Mutating an antibody Fv against proteasome assembly chaperone 3

The target was proteasome assembly chaperone 3 from Unionidae, the freshwater mussels, or possibly one domain of it. Its site combined helical surfaces with a short strand and neighboring loops. All structures and outcomes were computed, with each effect judged by comparing modelled interfaces, and nothing was measured.

Target sequence: MAAPKDLCDLSPSSFPVKNNRIAVEVNSHKTELVCCKFEDRIFCIVTQYQKLGMLVDVTRENVLEETDTATPSYSTRVLLGKDEPMTHVLAKTLVSKLDVHKPIILAMALKDTAPSSVKKLAEYLTQLVST

Starting Fv: VH: EVQLQESGPSLVKPSQTLSLTCSVTGDSITSHDWSWIRKFPGNKLEYMGYISSGGRTYYHPSLKSRISITRDTSKNQYYLQLNSVTTEDTATYYCASDETEVWGAGTTVTVSS VL: DIVLTQSPATLSVTPGDSVSLSCRASQSVEYDLHWYQQKSHESPRLLIKYIFFSMSGIPSRFSGSGSGTDFTLSINSVETEDFGMYFCQQSYKRPLTFGGGTKLEIK

Predicted complex (target, then binder):
Amino acid sequence: MAAPKDLCDLSPSSFPVKNNRIAVEVNSHKTELVCCKFEDRIFCIVTQYQKLGMLVDVTRENVLEETDTATPSYSTRVLLGKDEPMTHVLAKTLVSKLDVHKPIILAMALKDTAPSSVKKLAEYLTQLVST
Amino acid sequence: EVQLQESGPSLVKPSQTLSLTCSVTGDSITSHDWSWIRKFPGNKLEYMGYISSGGRTYYHPSLKSRISITRDTSKNQYYLQLNSVTTEDTATYYCASDETEVWGAGTTVTVSS
Amino acid sequence: DIVLTQSPATLSVTPGDSVSLSCRASQSVEYDLHWYQQKSHESPRLLIKYIFFSMSGIPSRFSGSGSGTDFTLSINSVETEDFGMYFCQQSYKRPLTFGGGTKLEIK
């Protein structure tokens, strides 16, 4: 039996939480973005095909302790995959424009890590999460 | 492409209010966070505060009593007001987009009698 | 407030030299350390975001490294266009702060 090719094969109608998905092409790399909103966290997937990749726990530092919100500060912790500086940088860049009050679990599998490409993906992710 | 341009007076008297405008082109002002940064004589940079895409503000604690950042979405502009200025507020003032990625050209403001 | 200490304050070099500029944080800023260049009569320009993530159009001779509290901007084979001020900036905690800068000047 072949392994599932698409880790996002779960039907939205059969899943107990709201989710959104979009497929885009950035710098000639087809990319799939998925956002699943849970009661206590948000699960995001950004993949350029074939695997779920790395899992990174992203938590907003000190946002709930201040009035009238400043720029969010995010901490990152690698849950699965290699814990390398680039992993944290990519995760922070992808979530840099999100304004959410829940912890984020980010699954990312990127072939194209050029800054302009990653920033464009962050824009798509922000739009997807805001829906 | 986002572009920013500061405008306002180059000379302000002590105790008056400094008012600057940042004009934004290339994107909607509601799509980003917008900052004010200043550079003092001697090359010291200070992050003054911002207005978020949703209209919320953050101010540097040392300025909180006399700073105001506002915006006008119909003009695609945002503004700095700094009350009760002193000669210590002499600086080049910059507007900038999200996390200081795109900067305006800067405008030099001198506070003197 | 997180204090960023840049050293040296001034660095005098001959074009072609390779140099390293230091930024030291008073507490960990994780990966939220960015580098700016400001040439005479110009606004600051973001060179490197998140320690080592070079912005589009930045020459490959610029690179960043470090972690936690100690960070370095390296310029391999300085060119005459590279002279100016260099600032580090942290975005880990409010207030956002800049280092005092390093002036890179011709020897």

HC and LC mark the binder's heavy and light chains, each numbered sequentially rather than by an antibody scheme. Residues without a prefix belong to the target. Each variant was built on and compared with the best design so far, called the working design.

The first variant combined HC S52N, S53L and G54H in CDR-H2 with LC F53W in CDR-L2. The three HC residues had no steady contacts, while LC F53 lay against M86, V89, L90 and P115. The set was predicted to favor binding strongly and became the working design. LC W53 reached T93 and V118 and hydrogen-bonded to the T113 backbone, which phenylalanine's ring cannot do. HC L53 met K97, and HC H54 bonded to the K97 backbone and touched D99. Either loop could have supplied the gain.

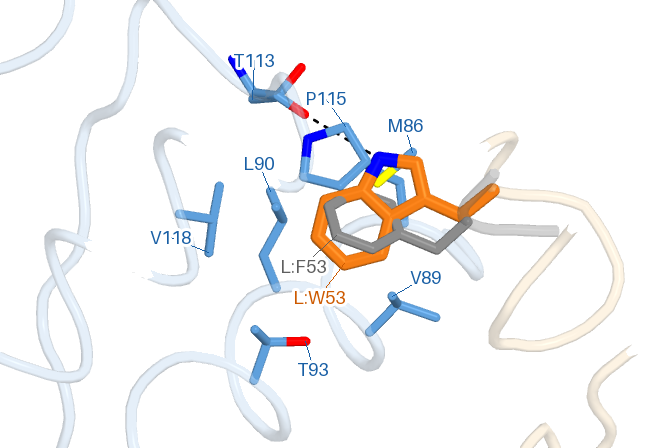
LC F53W near V89, L90, T113 and P115, with the old side chain gray, the new one orange and target residues blue. These views use one predicted model apiece and draw its polar contacts as dashes; the text counts only contacts that most of the models share.

HC L53F and R56L altered a leucine resting on K97 and an arginine salt-bridged to D99. The predicted verdict was a much impaired binder. HC F53 still met K97, but HC L56 touched T69 instead of D99, and HC H54 lost its backbone bond. Removing a positive charge beside an aspartate was a plausible cost.

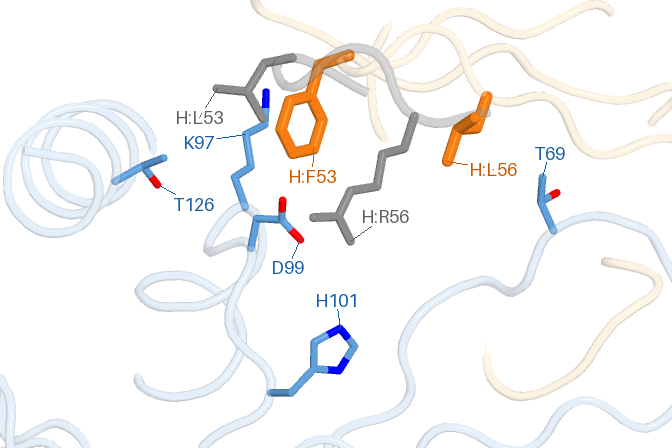
HC R56L and L53F with T69, K97 and D99.

Next came HC L53E and D98Y with LC Y50L and R94V. HC L53 had touched K97, and HC D98 in CDR-H3 had paired with K97 and K119. LC Y50 had contacted V89 and K92, and LC R94 in CDR-L3 had contacted T71 and P72. The modelled interface was far worse. No reliable pose emerged, so the loss of the two salt bridges was only one possible cause.

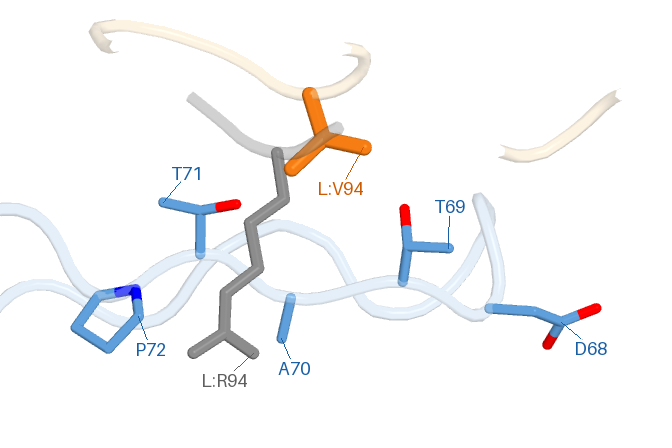
LC R94V with the target loop from D68 to P72.

HC T57I replaced a residue without steady contacts, and LC Y92R a tyrosine that grazed T71 and S73. The pair was predicted to favor binding and was carried forward. LC R92 formed a salt bridge with E61 and hydrogen bonds with S73 and the Y74 backbone, while the HC I57 backbone bonded to T69. Arginine's long, polar side chain seemed to suit this edge despite the nearby positive K92.

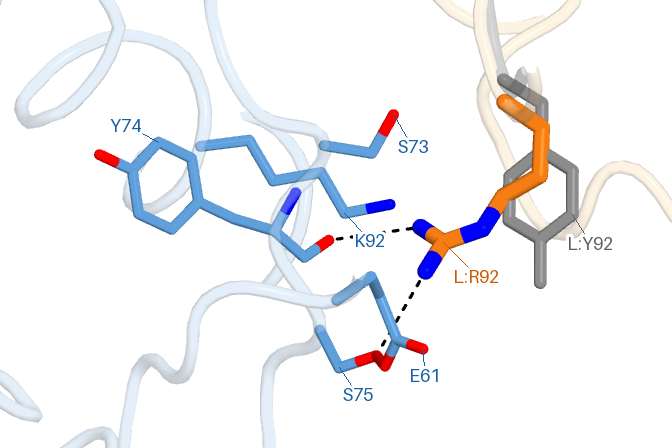
LC Y92R with E61, S73, Y74 and K92.

HC H54N changed the histidine at K97 and D99, and LC R94F an arginine now paired with D68 and touching A70. The computed verdict was an equivalent binder, so the working design stayed. HC N54 hydrogen-bonded to D99, and LC F94 lay along T69, A70 and T71. New contacts may have offset those lost.

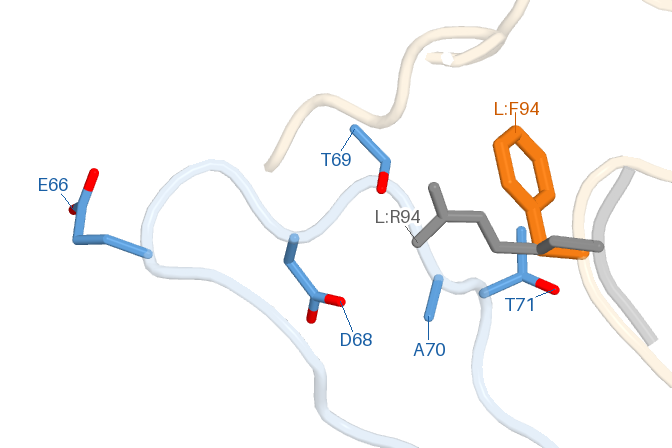
LC R94F with D68, T69, A70 and T71.

HC L53Y changed the K97 contact, and LC F52D a ring covering P85, M86 and V89. The interface was predicted to be worse. HC Y53 kept K97 and added T126, but LC D52 only brushed M86. A short, charged side chain was probably a poor cover for this nonpolar helix surface.

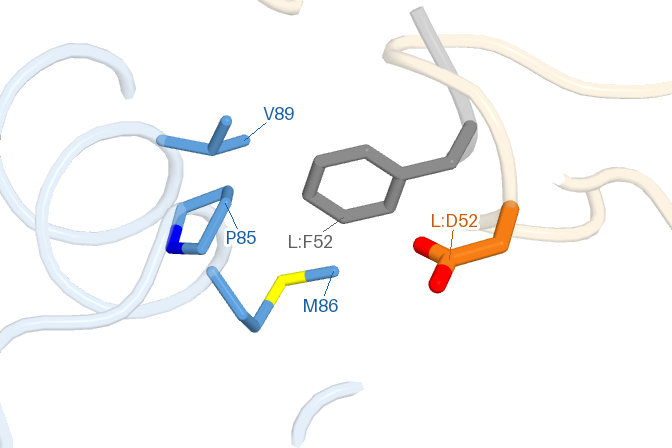
LC F52D with P85, M86 and V89.

HC I57S and Y58R replaced residues that bonded to T69 through the backbone and rested on A70, respectively. Together they were predicted to disfavor binding. HC S57 held no steady contact, HC R58 hardly reached E66, and HC L53 and H54 lost their contacts with K97. This suggested a wider disturbance of CDR-H2.

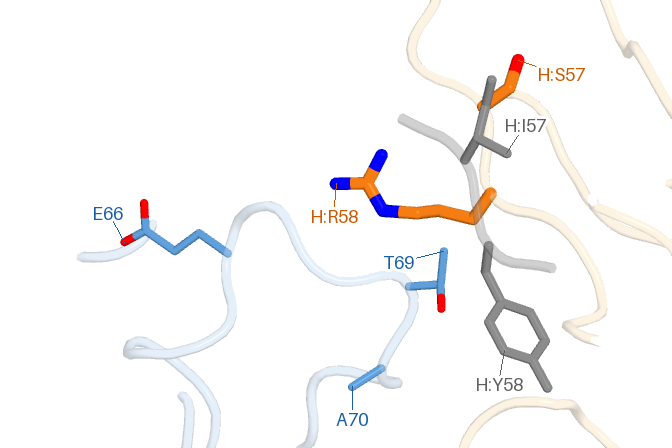
HC Y58R and I57S with E66, T69 and A70.

HC I57L revisited the T69 contact, while LC W53S replaced the tryptophan spanning M86, V89, L90, T93, P115 and V118. The model's verdict was an impaired binder. HC L57 made backbone bonds with T69 and T71, but LC S53 merely grazed M86 and P115 and lacked the T113 bond. Serine was probably too small for this hydrophobic patch.

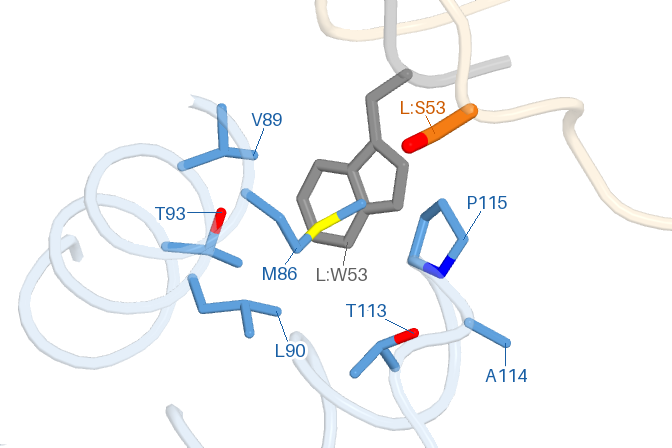
LC W53S with M86, V89, L90, T113 and P115.

HC E99D shortened a CDR-H3 residue that scarcely touched S96, and LC R94G removed the side chain engaging D68 and A70. The modelled interface was better, and this became the working design. Neither new residue made a firm contact. Elsewhere HC N52 bonded to D99, HC H54 bonded to the L98 backbone and HC E101 settled against K119, while contacts with T69 were lost. The benefit may have been indirect, through repositioned loops.

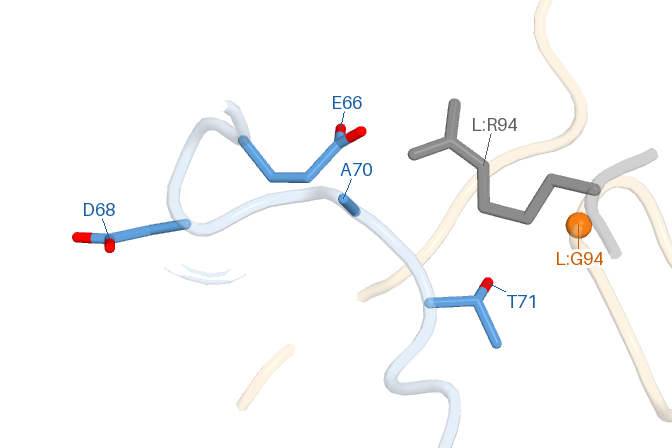
LC R94G with D68, A70 and T71.

HC S31G in CDR-H1 and HC T100G in CDR-H3 removed side chains with no steady contacts. Their predicted influence on binding was neutral, and they were not kept. HC G31 just reached E123 and HC G100 stayed free, consistent with peripheral positions.

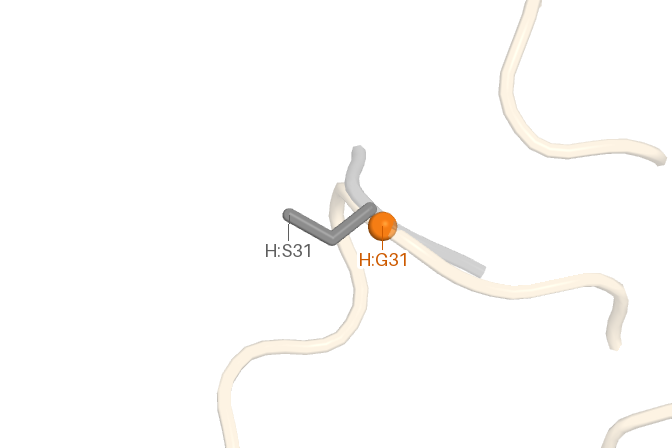
HC S31G, with no target residue close enough to draw.

HC H32R and Y50P came with LC F52R and S54N. LC F52 had covered P85, M86 and V89, whereas HC H32 had only skimmed E123, HC Y50 the T71 and P72 pair, and LC S54 P115. The predicted verdict was a greatly impaired binder. LC R52 lost the ring's contacts, and HC R32 sat near the like charge of K119. Both were plausible costs, and proline may also have distorted CDR-H2.

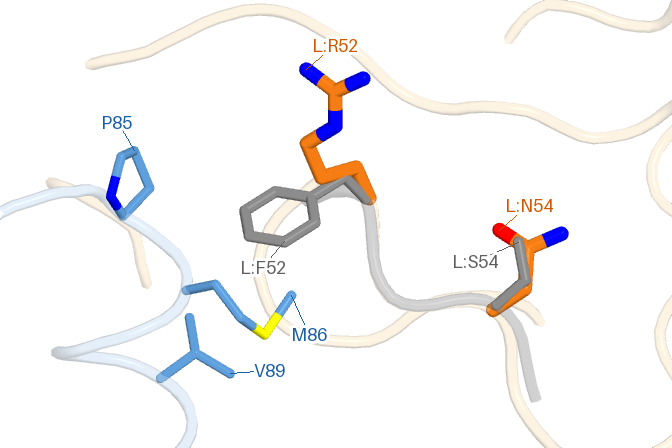
LC F52R and S54N with P85, M86 and V89.

HC D33Q and R56N were combined with LC Y50Q and R92H. HC D33 had no steady partner, HC R56 lay on D99, LC Y50 met V89 and K92, and LC R92 bonded to E61 and S73 through S75. The computed interface was far worse. HC N56 and LC H92 barely reached D99 and S73, respectively, while LC Q50 kept V89 and bonded to T93. Losing both arginines near acidic residues likely contributed.

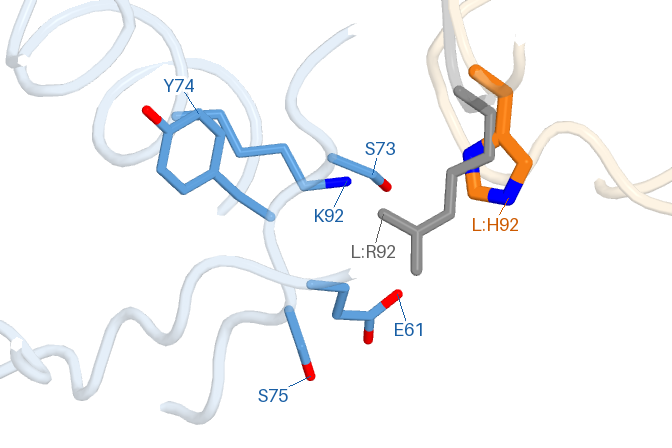
LC R92H with E61, S73, Y74 and S75.

HC S31G was next paired with HC D33N, both at positions lacking steady contacts. The predicted effect on binding was neutral, and the working design stood. The HC G31 backbone bonded to K97, perhaps offsetting the lost salt bridges from LC E30 to K92 and LC R92 to E61.

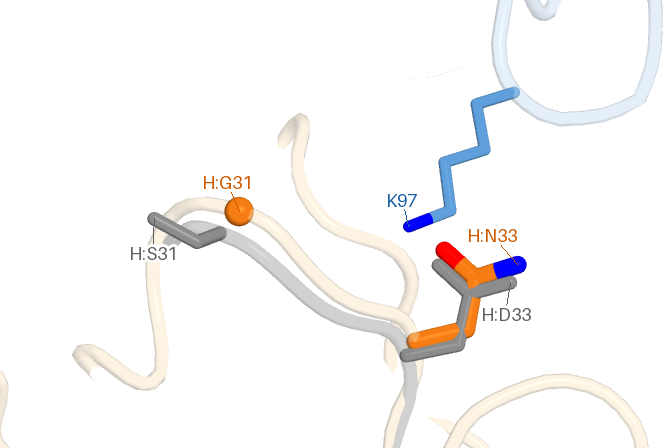
HC S31G and D33N with K97.

HC D33N then accompanied LC K93R in CDR-L3, and neither old residue had a steady partner. The modelled verdict was an equivalent binder, which was set aside. LC R93 formed a salt bridge with E61, possibly of little value because LC R92 already paired with it.

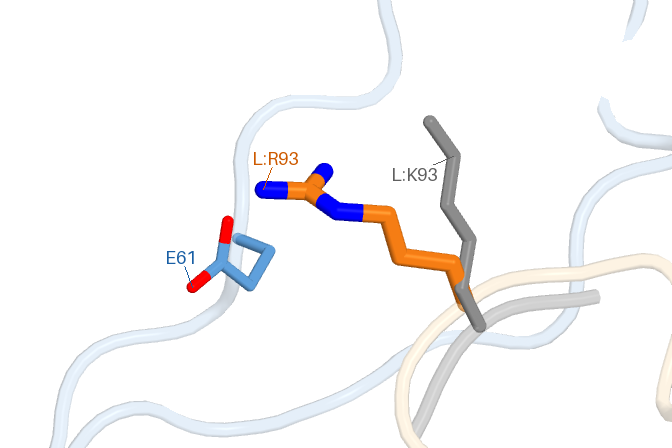
LC K93R with E61.

LC I51V with K93R also changed two residues without steady contacts. The interface was predicted to be about equal, and neither was adopted. The extra E61 bridge appeared again, while LC V51 stayed unengaged and a few contacts elsewhere lapsed. Again, an added charge pair brought no evident net gain.

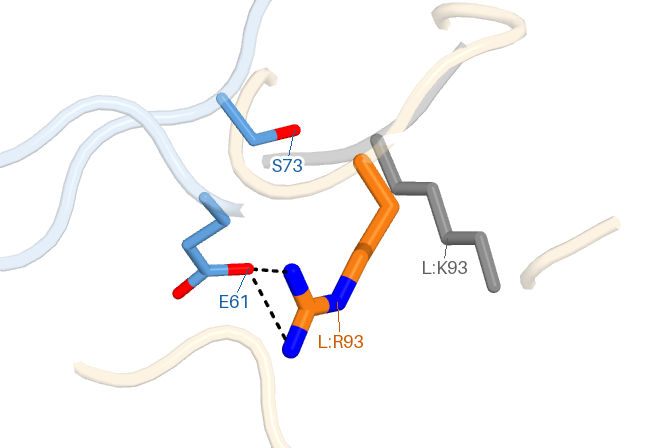
LC K93R with E61 and S73.

LC Y50F and S54A each removed a hydroxyl, from the ring on V89 and K92 and from the serine grazing P115. Their predicted influence on binding was neutral, leaving the working design unchanged. LC F50 kept V89 but not K92, and LC A54 still grazed P115. Neither hydroxyl appeared essential.

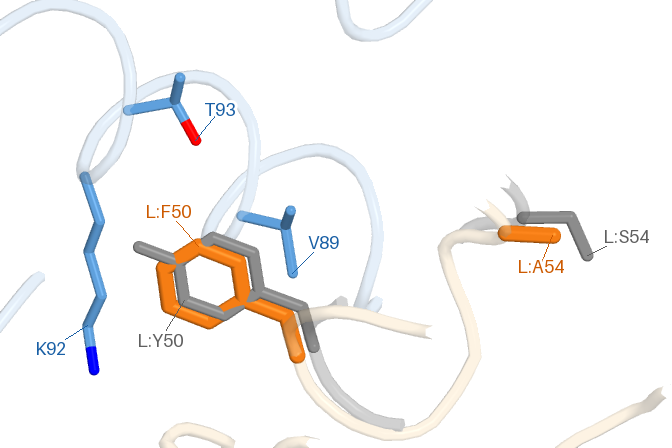
LC Y50F and S54A with V89, K92 and T93.

HC Y58L replaced the ring on A70 and T71, and LC W53Y the tryptophan on the hydrophobic patch. The predicted verdict was an equivalent binder, which was not retained. HC L58 made only glancing contacts. LC Y53 covered less surface but kept V89, P115 and the T113 backbone bond, suggesting that a smaller ring with a hydrogen-bond donor could suffice.

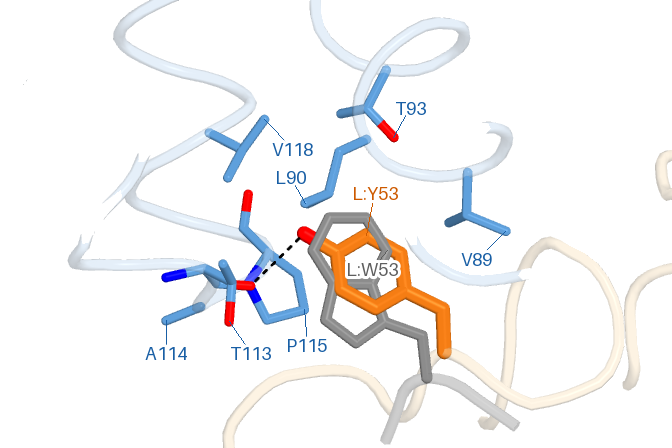
LC W53Y with V89, T113 and P115.

The best design overall carried HC S52N, S53L, G54H, T57I and E99D with LC F53W, Y92R and R94G. It was predicted to bind far better than the starting Fv, with a confidently modelled interface.

Final Fv: VH: EVQLQESGPSLVKPSQTLSLTCSVTGDSITSHDWSWIRKFPGNKLEYMGYINLHGRIYYHPSLKSRISITRDTSKNQYYLQLNSVTTEDTATYYCASDDTEVWGAGTTVTVSS VL: DIVLTQSPATLSVTPGDSVSLSCRASQSVEYDLHWYQQKSHESPRLLIKYIFWSMSGIPSRFSGSGSGTDFTLSINSVETEDFGMYFCQQSRKGPLTFGGGTKLEIK

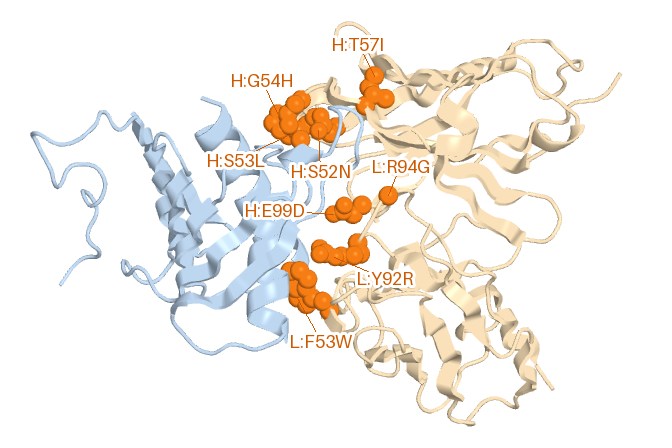
The final complex, with the target pale blue, the binder pale orange and side chains that differ from the start as orange spheres.

Because mutations always came in groups, the lessons for single positions remained inferences. The predictions favored aromatic cover for the nonpolar patch around P85, M86, V89 and P115, with phenylalanine at LC 52 and tryptophan or tyrosine at LC 53 to bond with the T113 backbone. LC 50 accepted tyrosine or phenylalanine.

Around that patch, the predictions favored complementary charge. LC E30 and D32 faced K92, HC D98 and E101 served K97 and K119, and LC R92 reached E61 and the adjacent strand. Near K97 and D99, the preferred set was leucine at HC 53, histidine or asparagine at HC 54 and arginine at HC 56. LC 94 needed no side chain, and a second arginine at E61 offered no clear gain. The changes to avoid, each seen in variants predicted to bind worse, were charge at LC 52, a small polar residue at LC 53, and loss of HC R56, HC D98 or LC R92.